# Designing a nanobody against the RelE toxin

A tryptophan on a helix is the landmark of this binding site, with phenylalanines nearby and charged side chains around them. The target is the addiction module toxin RelE from Betaproteobacteria, and the binder is a 118-residue nanobody.

Target sequence: MPKRTAPSKAASTAAPPVAEARVFKTAWFARAARKRGITDPELCKAMKEVMEGKADPLGGGVWKKRLNDNMDRSIIAAKGEKNWIFMFLFMKKDRENIDKAEETHFKKLAGSYALLTPAAITALLKSSDFVEICHEEC

Starting nanobody: EVQLVESGGGLVQPGGSLRLSCTASGMTSGFIDWGWYRQAPGNQRELAATIDDDGDTNYADSVKGRFTISRDKNTVYLQMNSLKPEDTAVYYCHLRLDSPIGGINDYWGQGTQVTVSS

Folding the sequences together gives this model.
Amino acid sequence: MPKRTAPSKAASTAAPPVAEARVFKTAWFARAARKRGITDPELCKAMKEVMEGKADPLGGGVWKKRLNDNMDRSIIAAKGEKNWIFMFLFMKKDRENIDKAEETHFKKLAGSYALLTPAAITALLKSSDFVEICHEEC
Amino acid sequence: EVQLVESGGGLVQPGGSLRLSCTASGMTSGFIDWGWYRQAPGNQRELAATIDDDGDTNYADSVKGRFTISRDKNTVYLQMNSLKPEDTAVYYCHLRLDSPIGGINDYWGQGTQVTVSS
């Protein structure tokens, strides 16, 4: 979703607020996804489903989504007001789920992400601590 | 908290072999990159070998062909063959943990002495 785009006459009622959402990977998640061959298009599809509620809420803005295969890769994502951040990736063969200590840590991290200002996000992008994905052209 | 325990050092004759190992405990989820460093008396600590989370290795020129780094779960090994007196040093295990929760952190072992002498 481009950011300075289209102050245009909003299209019909079919244009949901999702068009303004921004999606990021943490640097750690980007390394994990690359190692597993998970592409940005696959992640964007998964995040769209998370935004539609087709995922498991863990509370505190944290969501778990199982990816589309029978060997199951799971992602952990944080929801902010307009921002969605991929934080963690794990395989069923290595573990069934995150543990309680990890869940607590991700909830704290998601809380911090919910408070990010646009300036802070810009800094995280410049440092490559975040990578923005799911761009659309106007 | 991550702790590293090294073993396998000792005294060996020139041409001999030793195998060092280093085991990490207290690990959280993350990527693990390993290294072996060494420091001879009066010298700076220098890199001997590395192996990253993908298994890619790198060696100092002074040890290529004689040393082999390998890893298995939370343990890294250094196989040292054809040892020379100039390999005499304290060898240190190094771990870099790239964690989704705690960021990137470096950990060092206490060191193990390797002495190559007639």

Every structure and binding effect here is a computed best guess, and none has been measured. Residues are numbered sequentially along each chain, not by an antibody scheme. Each round mutates the reference, meaning the best design so far, and is judged against it.

## Round 1: F to Y at position 31, S to Y at position 99

The binder's F31, in the CDR1 loop, rests against target W28, R31 and A32, while its S99, in CDR3, grazes W28. Can you tell whether tyrosines at both positions improve predicted affinity?

Result: No, predicted affinity drops sharply. The variant has no reliable bound pose. An added hydroxyl may not fit at 31, or a ring may crowd 99, but the effects cannot be separated.

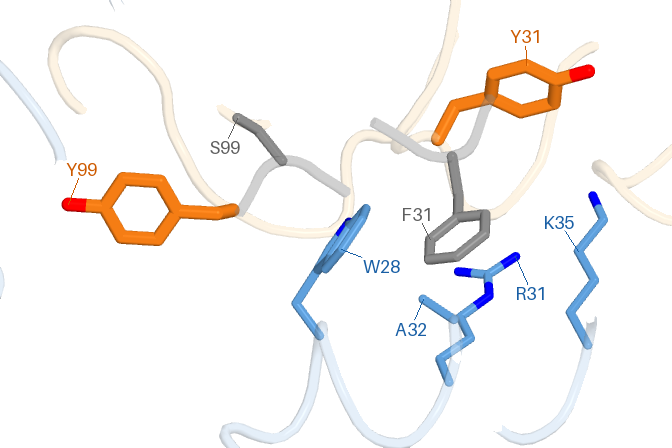
F to Y at position 31 and S to Y at position 99, laid onto the reference pose, with old side chains gray, new ones orange, and target W28, R31, A32 and K35 blue. Each close-up shows one of several predicted models, with close polar atoms joined by dashes; only those that persist from model to model count as bonds in the text.

## Round 2: F to L at position 31, D to F at position 53

Binder F31 covers the patch around target W28, and D53 in CDR2 forms a salt bridge and a backbone hydrogen bond with target K35. How is modelled binding affected by leucine at 31 and phenylalanine at 53?

Result: Very negatively. No trustworthy complex emerges. Losing the aromatic face at 31, the negative charge at 53, or both could be responsible.

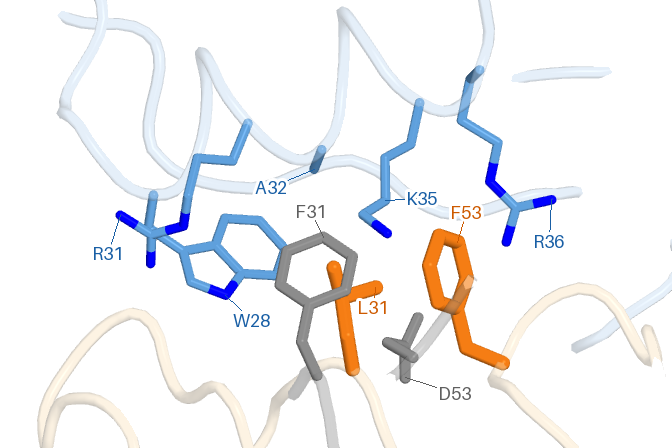
F to L at position 31 and D to F at position 53, with target W28, R31, A32, K35 and R36.

## Round 3: D to S at position 33

The binder's D33, in CDR1, forms a salt bridge with target R31. Is the serine variant expected to bind worse?

Result: Yes, far worse, and its placement becomes uncertain. Serine is short and neutral, so this lone mutation suggests that negative charge near target R31 matters to the starting design.

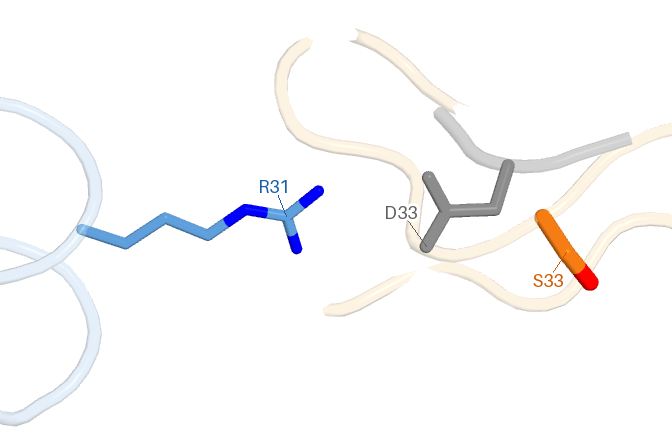
D to S at position 33, laid onto the reference pose beside target R31.

## Round 4: F to V at position 31, D to N at position 33

Both binder residues meet target R31, F31 through packing and D33 through charge. Would valine at 31 with asparagine at 33 count as an affinity-maturing change?

Result: No, it severely erodes predicted affinity. There is no dependable pose to inspect. Valine offers less surface than phenylalanine, and asparagine keeps aspartate's shape without its charge, so either could hurt.

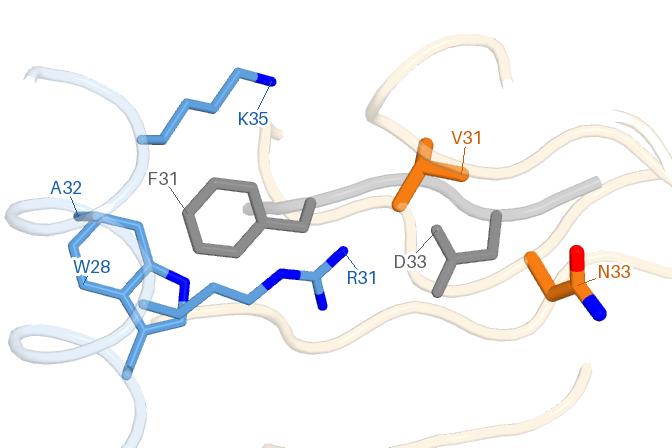
F to V at position 31 and D to N at position 33, laid onto the reference pose with target W28, R31, A32 and K35.

## Round 5: S to I at position 29

The binder's S29, in CDR1, lies against target F88 and hydrogen-bonds to target R95 and E102. How does binding shift, if at all, with isoleucine here?

Result: Predicted binding shifts strongly upward, and this variant becomes the reference. I29 gives up the hydrogen bonds and packs against target F88, E102 and F106, while binder P100 now also reaches F106. A branched nonpolar side chain probably covers this aromatic patch better than a small polar one.

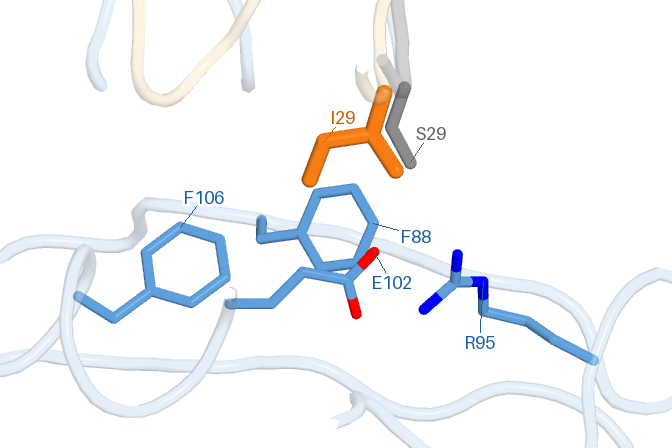
S to I at position 29, with target F88, R95, E102 and F106.

## Round 6: F to Y at position 31, D to F at position 98

Binder F31 sits on target W28, R31 and A32. D98, in CDR3, meets that tryptophan through packing and a backbone hydrogen bond, and pairs with the arginine's charge. Do tyrosine at 31 and phenylalanine at 98 improve affinity?

Result: No, computed affinity falls steeply, leaving no convincing pose. Phenylalanine cannot keep the salt bridge, but tyrosine at 31 also appears in round 1 and may share the blame.

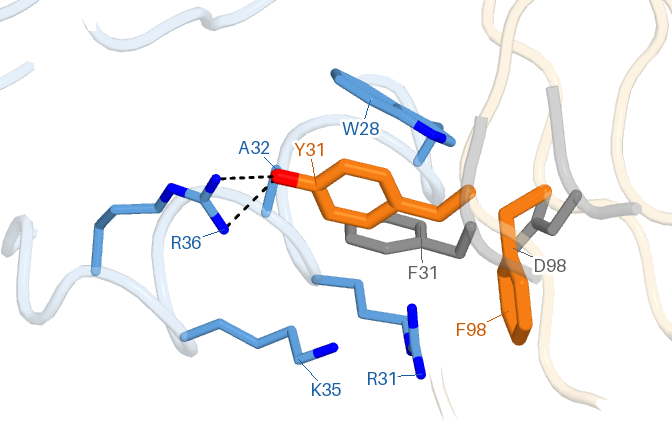
F to Y at position 31 and D to F at position 98, with target W28, R31, A32, K35 and R36.

## Round 7: I to W at position 29, S to N at position 99

Binder I29 contacts target F88, E102 and F106, and binder S99 brushes target W28. What do tryptophan at 29 and asparagine at 99 do to binding?

Result: They weaken it greatly in the prediction. N99 still brushes W28, and W29 keeps F88 and E102, but neither W29 nor binder P100 packs against F106. Tryptophan may be too bulky, although its effect is not isolated.

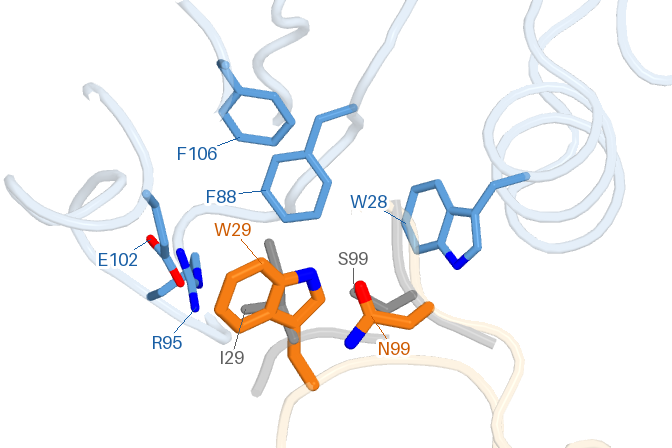
I to W at position 29 and S to N at position 99, with target W28, F88, R95, E102 and F106.

## Round 8: N to T at position 58

The binder's N58, in CDR2, makes no lasting contact with the target. Is the threonine variant going to bind worse?

Result: No, it is predicted to bind about equally, and the reference stays. Threonine does not engage the target either, which likely explains the indifference.

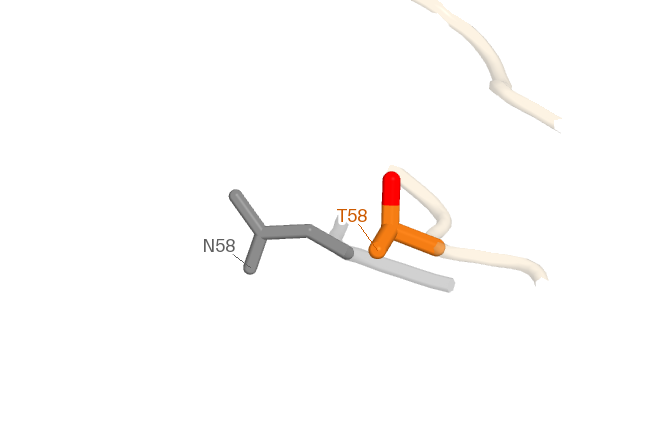
N to T at position 58, with no target residue close enough to draw.

## Round 9: T to I at position 28, I to K at position 104

Neither T28 in the binder's CDR1 nor I104 in its CDR3 touches the target consistently. Would isoleucine at 28 and lysine at 104 mature affinity?

Result: Yes, predicted affinity rises, and both mutations join the reference. I28 just grazes target R95, and K104 finds no steady partner. Elsewhere, binder M27 settles against target A101, E102 and H105, while binder D33 loses its salt bridge to target R31, so that bridge appears dispensable here. A repositioned CDR1 may explain the gain, but neither mutation can take sole credit.

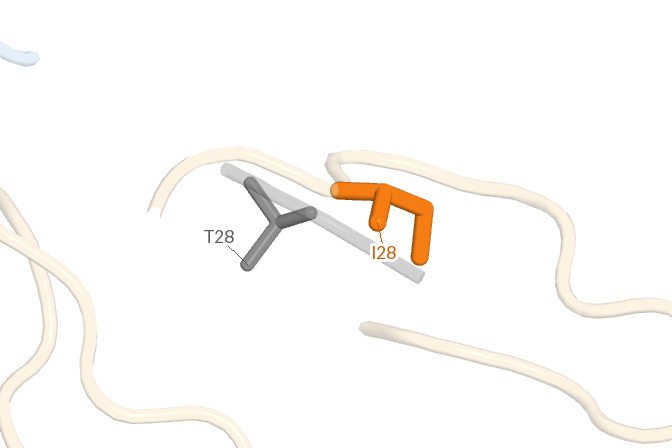
T to I at position 28, with no target residue near enough to show.

## Round 10: D to L at position 54, S to W at position 99

The binder's D54, in CDR2, forms a salt bridge with target K35, and its S99 skims target W28. Which way, if any, does binding move with leucine at 54 and tryptophan at 99?

Result: Modelled binding moves far downward, with no credible docked arrangement. Lost charge pairing and added bulk beside W28 are both plausible causes.

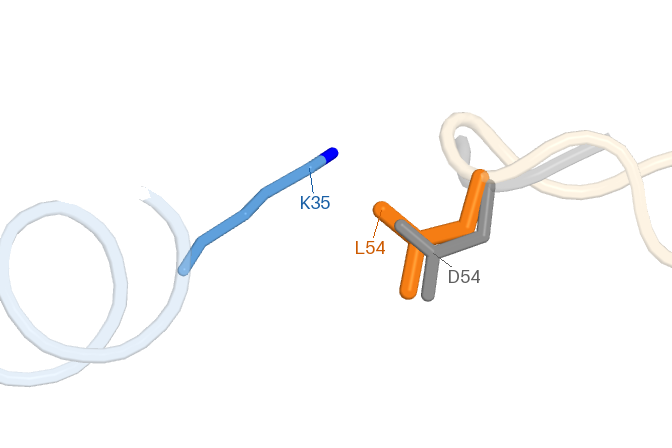
D to L at position 54, laid onto the reference pose beside target K35.

## Round 11: I to R at position 29

Binder I29 nestles against target F88, E102 and F106. Could you say whether arginine here improves affinity?

Result: No, predicted affinity drops heavily. R29 forms salt bridges with target D99 and E102, but approaches the like-charged R95 and leaves both phenylalanines. Binder M27 loses its packing, though binder D33 regains its bridge. The ion pairs apparently cannot repay the lost nonpolar contact and likely repulsion.

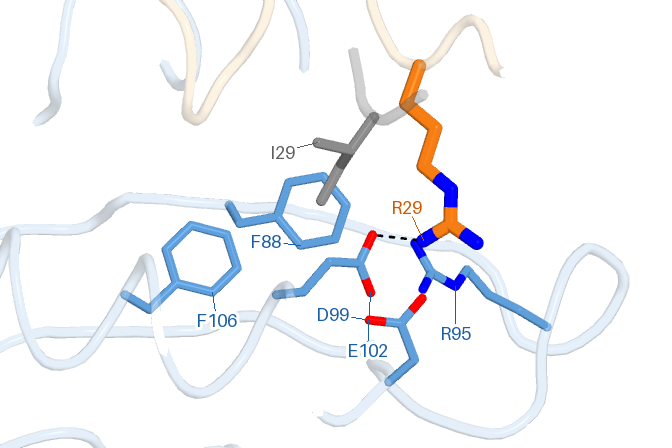
I to R at position 29, with target F88, R95, D99, E102 and F106.

## Round 12: S to D at position 99

The binder's S99 has only a glancing contact with target W28. How is predicted binding affected by aspartate here?

Result: Negatively. The glancing contact persists, while binder M27 slips off target A101. A charge may be unwelcome beside the tryptophan, but the contacts do not clearly explain the loss.

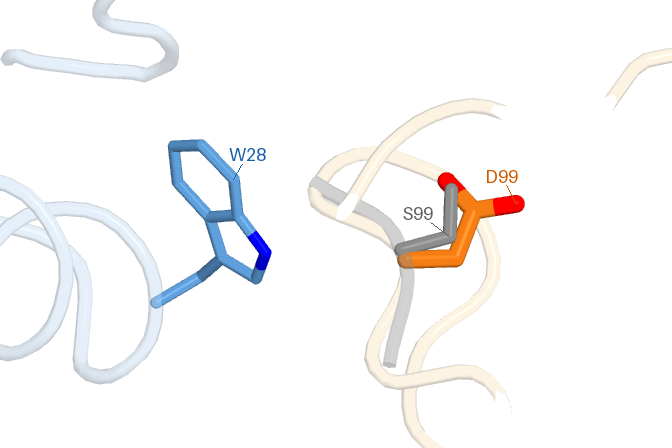
S to D at position 99, with target W28.

## Round 13: D to Y at position 54

Binder D54 pairs with the positive charge of target K35. Will the tyrosine variant bind worse?

Result: Yes, it is predicted to bind worse. Y54 leans on K35 without a salt bridge, suggesting that this lysine is better served by an opposite charge than by packing. Round 10 fits that reading.

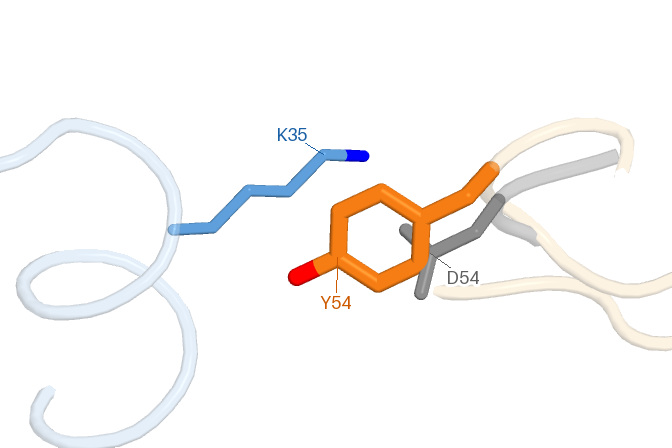
D to Y at position 54, with target K35.

## Round 14: I to F at position 29

Binder I29 occupies the patch formed by target F88, E102 and F106. Is phenylalanine here an affinity-maturing mutation?

Result: No, it erodes computed affinity. F29 keeps the same partners and binder D33 recovers its salt bridge, but binder M27 loses target A101 and E102. The larger ring may displace the neighbouring part of CDR1, so shape seems to matter alongside hydrophobicity.

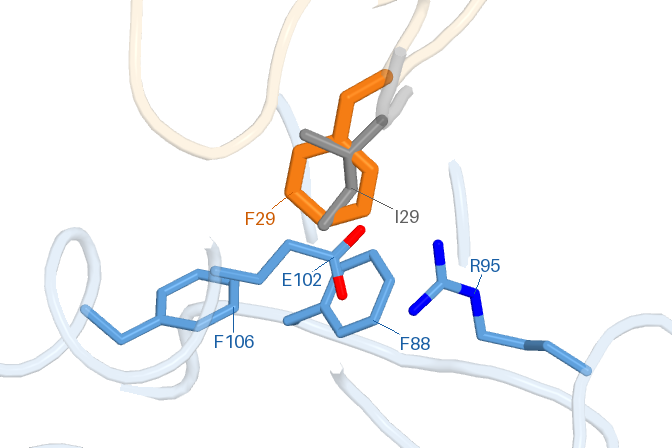
I to F at position 29, with target F88, R95, E102 and F106.

## Round 15: P to S at position 100

The binder's P100, in CDR3, sits among target W28, F88 and F106. Can you tell how binding shifts, if at all, with serine?

Result: It shifts far downward in the prediction, and the pose is no longer well defined. Proline probably both stiffens the loop and presents a nonpolar ring to these aromatics, which serine cannot do.

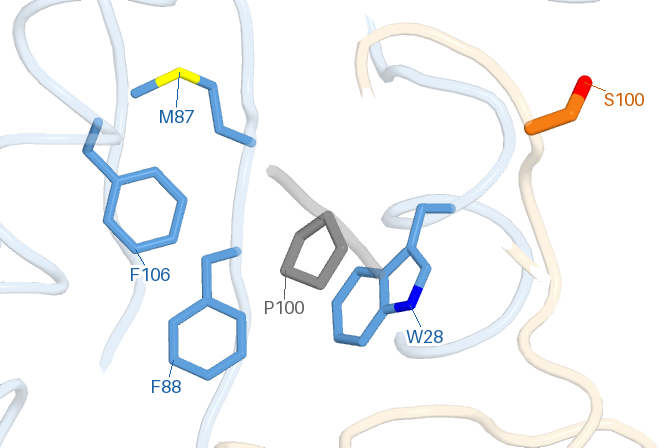
P to S at position 100, laid onto the reference pose with target W28, M87, F88 and F106.

## Round 16: M to Y at position 27, I to L at position 101

M27 in the binder's CDR1 lies along target A101, E102 and H105, while I101 in CDR3 meets target H105 and F106. Do tyrosine at 27 and leucine at 101 improve affinity?

Result: No, expected affinity drops. L101 keeps the same partners. Y27 packs against and hydrogen-bonds to E102, but loses A101 and H105. Flexible methionine may follow this helix better, though leucine could also contribute to the loss.

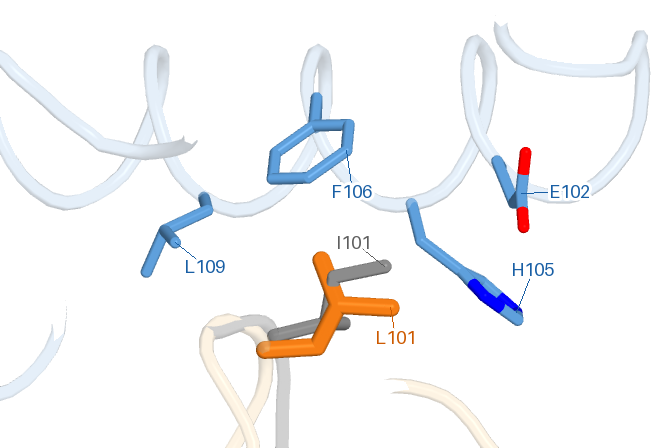
I to L at position 101, with target E102, H105, F106 and L109.

## What this target wants from a binder

The best design comes from round 9 and is predicted to bind far better than the start. It carries S to I at position 29, T to I at position 28 and I to K at position 104.

Final nanobody: EVQLVESGGGLVQPGGSLRLSCTASGMIIGFIDWGWYRQAPGNQRELAATIDDDGDTNYADSVKGRFTISRDKNTVYLQMNSLKPEDTAVYYCHLRLDSPIGGKNDYWGQGTQVTVSS

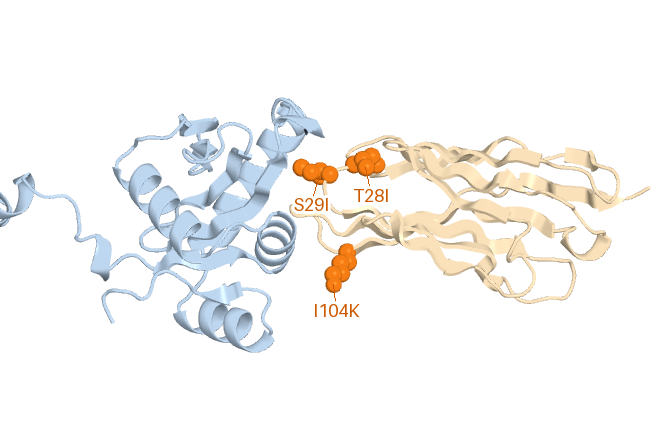
The final complex, with the target pale blue, the binder pale orange and side chains that differ from the start as orange spheres.

The predictions favor close-fitting nonpolar side chains over the target's aromatic residues. Binder I29 and P100 cover F88 and F106, P100 and F31 meet W28, and M27 and I101 lie along the helix bearing H105. Single mutations support isoleucine at 29 and proline at 100, whereas the case for M27, F31 and I101 rests on contacts and paired mutations.

They also favor acidic residues facing the target's basic ones: binder D53 and D54 for K35, and D98 for R31. Binder D33 is worth keeping too, although its salt bridge is absent from the final model. I28 and K104 are favored as a pair despite little direct contact.

The predictions argue against charged or bulky aromatic residues at binder position 29, removing these aspartates, and replacing P100. They also suggest keeping serine at 99, since every variant that alters it fares worse, although only aspartate is tested alone.